# Editing a minibinder against a folate pathway kinase

Our target was 2-amino-4-hydroxy-6-hydroxymethyldihydropteridine pyrophosphokinase from Acidobacteriota, an enzyme of folate biosynthesis. The site lay along one of its helices and the neighboring strands and loops. Every structure and binding effect you will meet here was computed, and none was measured.

The target sequence: MTLMQMDADNTLAYISLGSNLGDRAGNLLLAVRGLIEADLVVRRLSTIYETDPLDMDTDLKFLNMVAEVQVGGTSPTQLMARLLRIEYSLGRGEKHPGPKEPRTIDLDIIFFGSQVVNSDFVTIPHPRMHLRKFVLRPLAELVPNFVHPVLKTEIVELLAASEDTSAAHRWSPNVHAKGGTAAGAEG

The starting binder, 69 residues long: MEKLSAEEDVFLFLKKFRKLLRSKKKLTKKEFEDAIKEVKKHAPDDEEIYSDFLWILEEMKKDNLIKDE

A model of the two together, with the target as the first chain:
Amino acid sequence: MTLMQMDADNTLAYISLGSNLGDRAGNLLLAVRGLIEADLVVRRLSTIYETDPLDMDTDLKFLNMVAEVQVGGTSPTQLMARLLRIEYSLGRGEKHPGPKEPRTIDLDIIFFGSQVVNSDFVTIPHPRMHLRKFVLRPLAELVPNFVHPVLKTEIVELLAASEDTSAAHRWSPNVHAKGGTAAGAEG
Amino acid sequence: MEKLSAEEDVFLFLKKFRKLLRSKKKLTKKEFEDAIKEVKKHAPDDEEIYSDFLWILEEMKKDNLIKDE
């Protein structure tokens, strides 16, 4: 009864946010504002991580974070469409010259409650989240003991077992002023 | 070729649409018209999906992301 009462009031989704173009932290904040304007209840945000680009034609580093949102009656497909609208809206403001375009904002659904959705439009849980430190680190801040509904493994265990050797460090504005302090900084 | 279920048609369209949006490539006029048609065909049961996709398509038009030919 009591435990069911809490679950009956919310479905929580976890959204990965990333930016490697322009004012990266500002773009993350604008995306969070977009979620709020879409009538999603943003419950928690992870810290921001600076991460190496994966499979990109650029050396531009990403800033990444995860948002925990309460979706109400919104379906996974509805949520994905709304995220695409936010991506398009924010991407209009900046244009990268040249033949390959970095991303102003990249929004992906990691989890939608414990649902497993396998469609061509959206796959939930995100099919590569367990391979990516830039997803697992911020996610573990929010829900370290959440059990992945397909892999049957806690997030903290997925992070510990990850073979992703890419850099993923906590980011703050003051860390990047001058003199970059990569070595030994933990965040 | 022609025997896809309505559900399979929706999923194939959404996959193409998602890919086109993230590539930021211009659409041909036919691709744009086909996308509008597909959104309207499959959105009557879910106005939020319809509204979001249609909004994106109309803004692409305003942004000159639809080819003249």

Let's get our bearings. The target helix ran through T77, Q78, A81, R82, L84, R85 and Y88, mixing nonpolar surface with polar and charged groups. Beside it, M80 and F121 formed a greasy patch, with the acids E87, D108 and D120 nearby. Helix 3 of the binder lay along the target helix, while helix 1 faced the patch and the acids. A script chose the edits, making each set on the best design so far.

## 1. R18L and S51Q

We began with the binder's R18, in helix 1. It lay against the target's M80, L84 and F121, formed a salt bridge with D108 and hydrogen-bonded to the F121 backbone. S51, in helix 3, only grazed the target's R85.

Predicted binding was weaker, and the starting design stayed. The variant had no reliable placement on the target, so its contacts could not be read. Leucine can form neither of arginine's polar bonds, a plausible cost, though S51Q may have contributed.

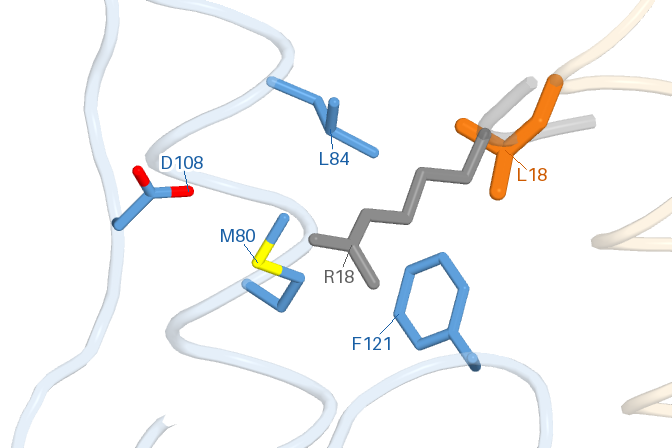
R18L beside the target's M80, L84, D108 and F121, with the old side chain gray, the new one orange and target residues blue. In every panel, a dashed line is a polar contact in that particular model; the text follows the consensus of the predictions, so the two can differ.

## 2. I49V

The binder's I49, in helix 3, rested against the target's T77 and Q78. This edit trimmed it by one carbon.

The modelled interface improved, and I49V was carried forward. Valine kept both contacts, and its binder neighbor E48 gained a hydrogen bond to the target's Q78. Perhaps the smaller side chain let this end of the helix settle better. There were losses too: the binder's L21 left the target's L84, and R22 lost its bonds to D108 and the L107 backbone.

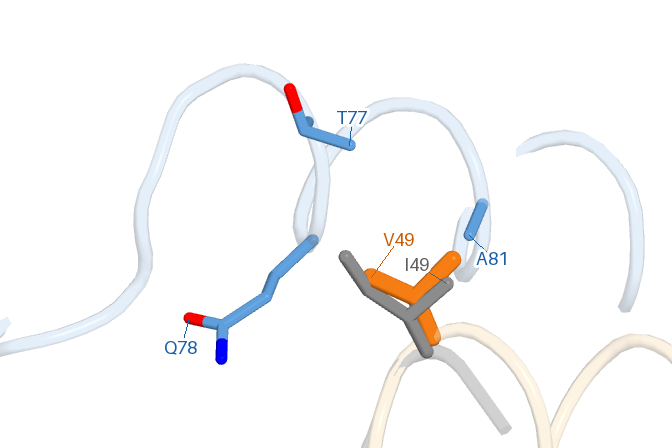
I49V with the target's T77, Q78 and A81.

## 3. R22Q and F53M

In helix 1, the binder's R22 formed a salt bridge with the target's E87 but also sat near the like charge of R103. In helix 3, F53 covered the target's A81, L84 and F121.

The predicted effect was negative, so neither edit was kept. The binder shifted, with Q22 hydrogen-bonding to the target's D106 and M53 touching only L84. Losing a salt bridge and a broad aromatic surface probably outweighed any relief from charge repulsion, but we could not divide the cost between the edits.

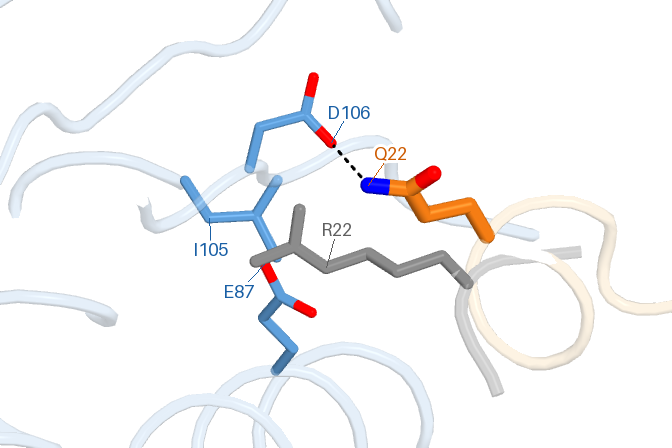
R22Q with the target's E87, I105 and D106, the old binder overlaid on the new pose.

## 4. W55Q and I56F

Now consider two neighbors in the binder's helix 3. W55 leaned on the target's R85, and I56 sat among L84, R85 and Y88.

The modelled interaction got much weaker, and the pair was dropped. No trustworthy arrangement of the complex emerged. Phenylalanine may have been too bulky for the isoleucine's place, or glutamine a poor substitute for a broad ring lying against arginine.

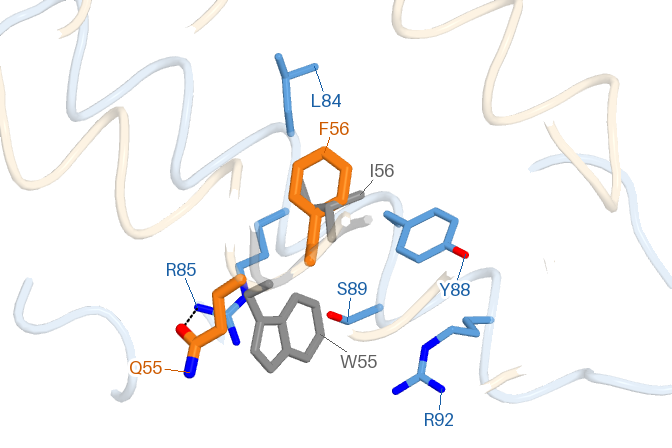
I56F and W55Q with the target's L84, R85, Y88, S89 and R92.

## 5. L12I and M60L

The binder's L12, in helix 1, just brushed the target's D120, while M60, in helix 3, lay against Y88. Both edits exchanged one hydrophobic side chain for another.

Here the modelled interface deteriorated sharply, and both were discarded. I12 had no lasting target contact, L60 still met Y88, and the hydrogen bond from the binder's E48 to the target's Q78 disappeared. These small changes did not explain so large a loss.

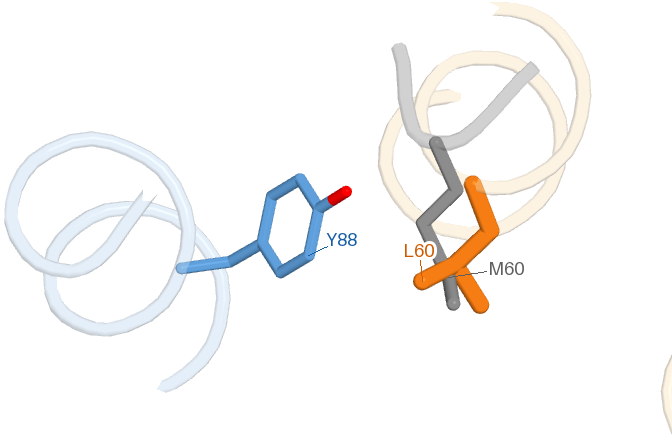
M60L beside the target's Y88.

## 6. L14K and L65F

This round edited the binder's L14, which met the target's F121 from helix 1, and L65, a loop residue in faint contact with Y88.

Predicted binding came out weaker, leaving the best design so far unchanged. In a shifted pose, K14 formed a salt bridge with the target's D108, F65 still only skimmed Y88, and the binder's F53 picked up M80. Notice that a new salt bridge was no guarantee of progress. It may not have repaid the loss of leucine against F121, although L65F could share the responsibility.

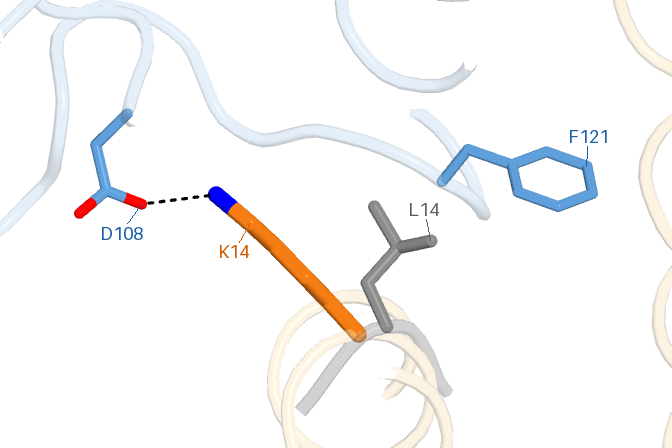
L14K with the target's D108 and F121, the old binder overlaid on the new pose.

## 7. A6L and D52T

The binder's A6, in helix 1, had no consistent contact with the target. D52, in helix 3, touched the target's A81, R82 and R85 and formed salt bridges with both arginines.

The modelled interaction got weaker, and we kept neither edit. L6 also stayed clear of the target, and T52 touched A81 and R85 without either bridge. The binder's E48 traded its bond to Q78 for a bridge to R82, while L21 and E59 made new contacts with the target's Y88. The likeliest cost was removing an acid held between two positive charges, though that edit was not tested alone.

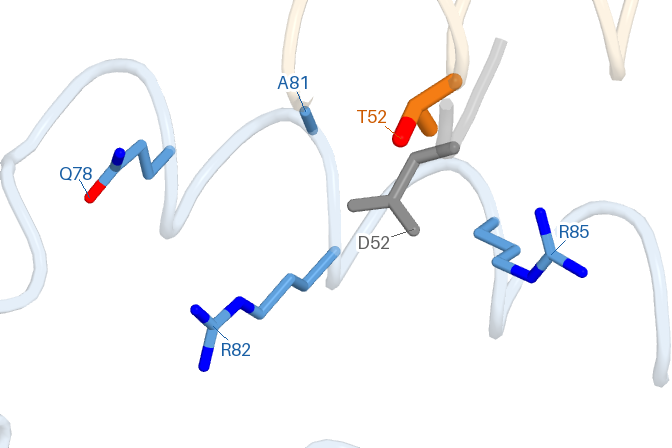
D52T with the target's Q78, A81, R82 and R85.

## 8. R18W

We returned to the binder's R18 with a single edit. In the best design so far, it rested against the target's L84.

The predicted effect was strongly negative, and arginine stayed. The variant could not be positioned with any confidence. A rigid, uncharged double ring was presumably a poor fit where a slender, flexible chain had been.

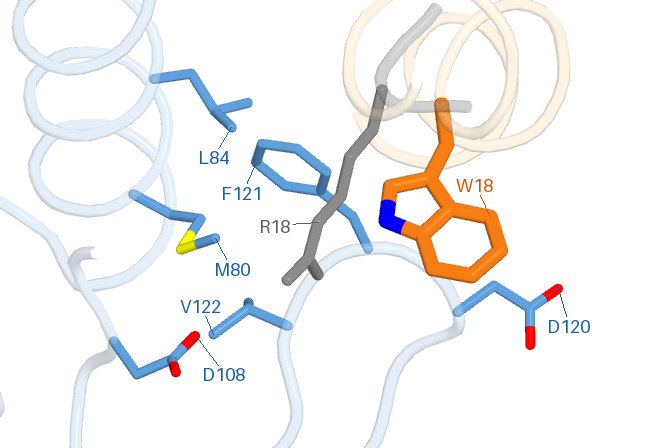
R18W with the target's M80, L84, D108, D120, F121 and V122.

## 9. E48D

The binder's E48, in helix 3, hydrogen-bonded to the target's Q78. The edit kept its charge and removed one methylene group.

With that, predicted binding was weaker, so glutamate remained. D48 hardly reached Q78, and the hydrogen bond was gone. This suggested that the position needed length, since the charge alone had not been enough.

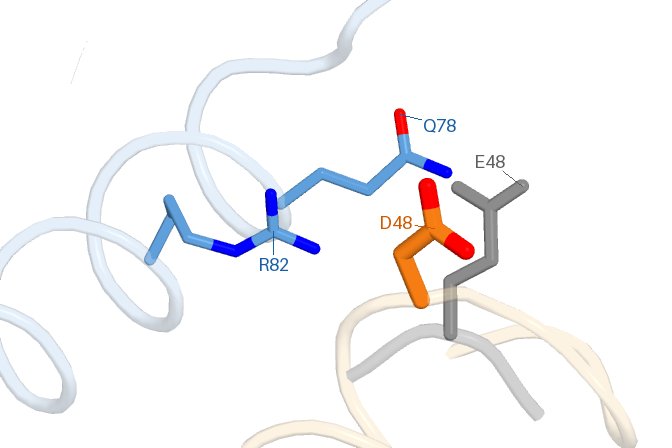
E48D with the target's Q78 and R82.

## 10. V49H

Next door, the binder's V49 sat against the target's T77 and Q78.

The modelled interface deteriorated, and valine was retained. Histidine touched Q78 but lost T77, and the neighboring E48 lost its hydrogen bond. With valine ahead of both isoleucine and histidine, this spot appeared to prefer a compact nonpolar group.

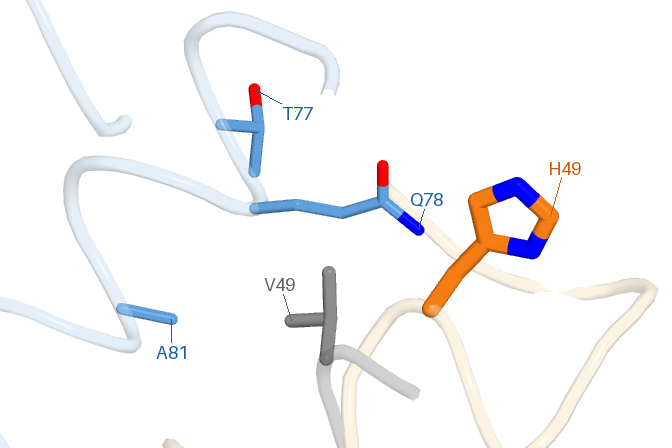
V49H with the target's T77, Q78 and A81.

## 11. L12N and R18M

Both edits fell in the binder's helix 1, where L12 lightly touched the target's D120 and R18 lay against L84.

The predicted effect was negative, and the pair was set aside. The pose moved, N12 made no stable contact, and M18 reached the target's L84 and F121. The binder's R22 also regained its bridge to D108. Methionine supplied a flexible chain but no positive tip, which may have mattered near the target's acids. The share due to L12N was unknown.

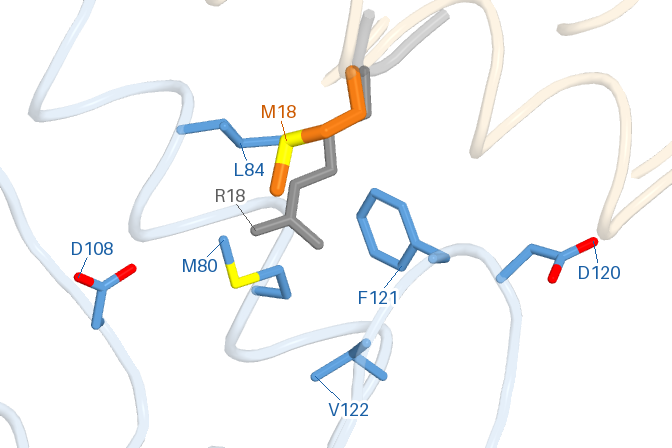
R18M with the target's M80, L84, D108, D120, F121 and V122.

## 12. R18K and L21V

Again we started from the binder's R18 against the target's L84. One helical turn along, L21 had no dependable target contact.

Predicted binding was stronger, and both edits joined the best design so far. The binder shifted, letting K18 lie against the target's L84 and F121 and hydrogen-bond to the F121 backbone, while V21 met Y88. The binder's R22 recovered its bond to the L107 backbone and K24 reached G91, although F53 left L84.

Why might lysine suit this place? Like arginine, it offers a flexible stem with a positive, hydrogen-bonding tip, a combination that leucine, tryptophan and methionine lack. Still, the gain belonged to the pair of edits.

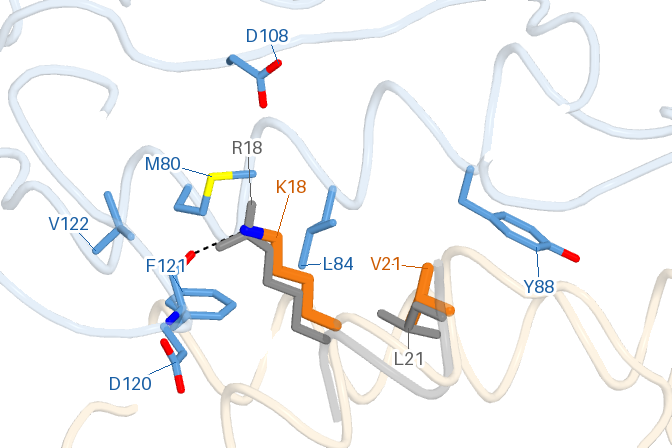
R18K and L21V with the target's M80, L84, Y88, D108, D120, F121 and V122.

## 13. D52E and W55E

Back in helix 3, the binder's D52 touched the target's A81 and bridged both R82 and R85. W55 lay against R85.

The modelled interaction got far weaker, and neither edit survived. Both glutamates formed salt bridges with R85, but E52 lost A81 and the bridge to R82, and the binder's E59 lost its close fit against the target's R92. Two acids sharing one arginine apparently could not replace a well-placed short acid and a large ring.

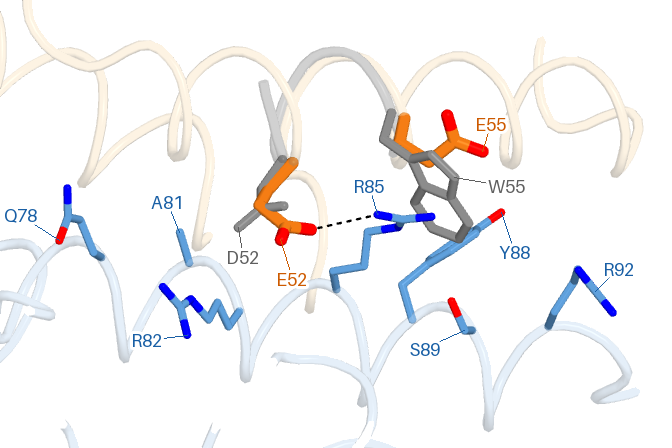
D52E and W55E with the target's Q78, A81, R82, R85, Y88, S89 and R92.

## 14. W55Y and I56Y

This round put tyrosine in place of the binder's W55, on the target's R85, and of I56, amid L84, R85 and Y88.

Predicted binding was much weaker, so the originals stayed. The variant's position on the target was too uncertain to interpret. As in round 4, a ring at position 56 may have crowded the interface. But every replacement of W55 had also accompanied a large loss, so we could not single out either position.

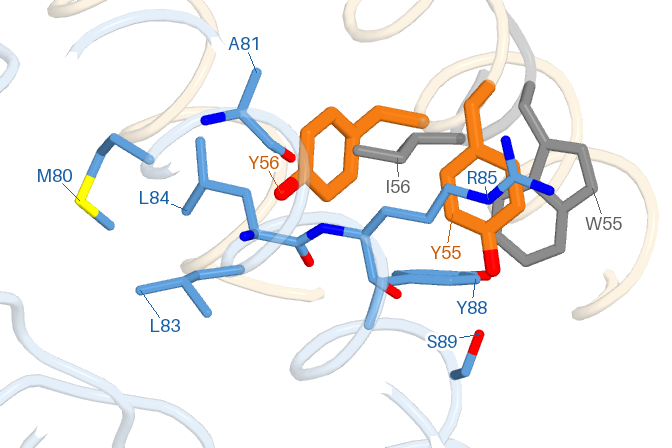
I56Y and W55Y with the target's M80, A81, L83, L84, R85, Y88 and S89, the variant overlaid on the earlier design's pose.

## 15. K15G and E59Q

The binder's K15, in helix 1, contacted the target's D120 and formed a salt bridge with it. E59, in helix 3, touched Y88 and R92 and bridged to the latter.

The modelled interface improved, and both edits were kept. G15 only grazed the target's D120 and F121, Q59 retained Y88, and the binder's W55 gained contact with S89. Two salt bridges had vanished, so the contacts offered little explanation. Exposed ion pairs often contribute little in water, and these may have been dispensable.

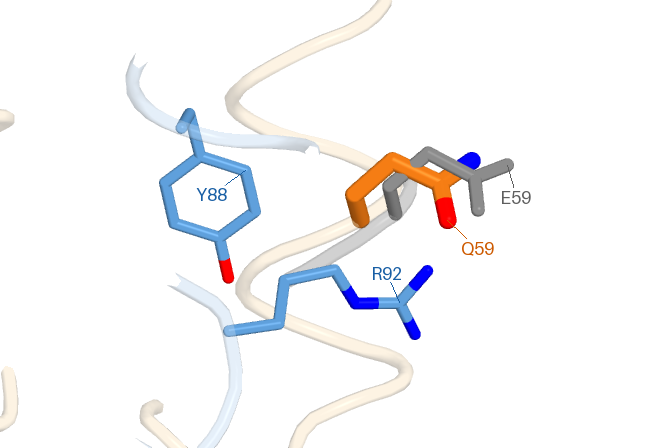
E59Q with the target's Y88 and R92.

## What the target wants from a binder

The best design overall carried K15G, R18K, L21V, I49V and E59Q. Its predicted binding was far stronger than that of the starting design, and its interface was modelled with confidence.

The final sequence: MEKLSAEEDVFLFLGKFKKLVRSKKKLTKKEFEDAIKEVKKHAPDDEEVYSDFLWILEQMKKDNLIKDE

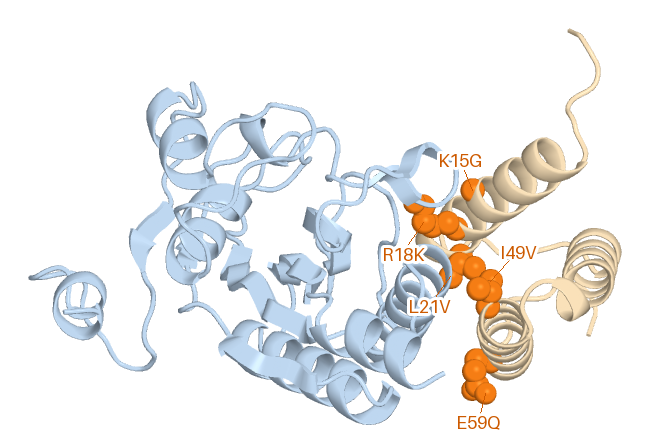
The whole final complex, with the target pale blue, the binder pale orange and side chains that differ from the start as orange spheres.

So what did the predictions favor? At the center, they favored nonpolar cover for the target's A81, L84, Y88 and F121, supplied by the binder's L14, F17, V21, F53, I56 and M60. Binder position 18 did best with a flexible, positive side chain able to cross the greasy patch and bond to the F121 backbone. The binder's R22 added salt bridges to the target's E87 and D108.

Along the target helix, the predictions favored a small valine at binder position 49, a glutamate at 48 long enough to reach Q78, an aspartate at 52 between R82 and R85, and a tryptophan at 55 against R85. The salt bridges from binder positions 15 and 59 could be given up together.

They disfavored uncharged residues at binder position 18, a shorter acid at 48 and histidine at 49. With less certainty, because the edits came in pairs, they also argued against rings at 56, replacing D52 or W55, and trading nonpolar contact for extra salt bridges.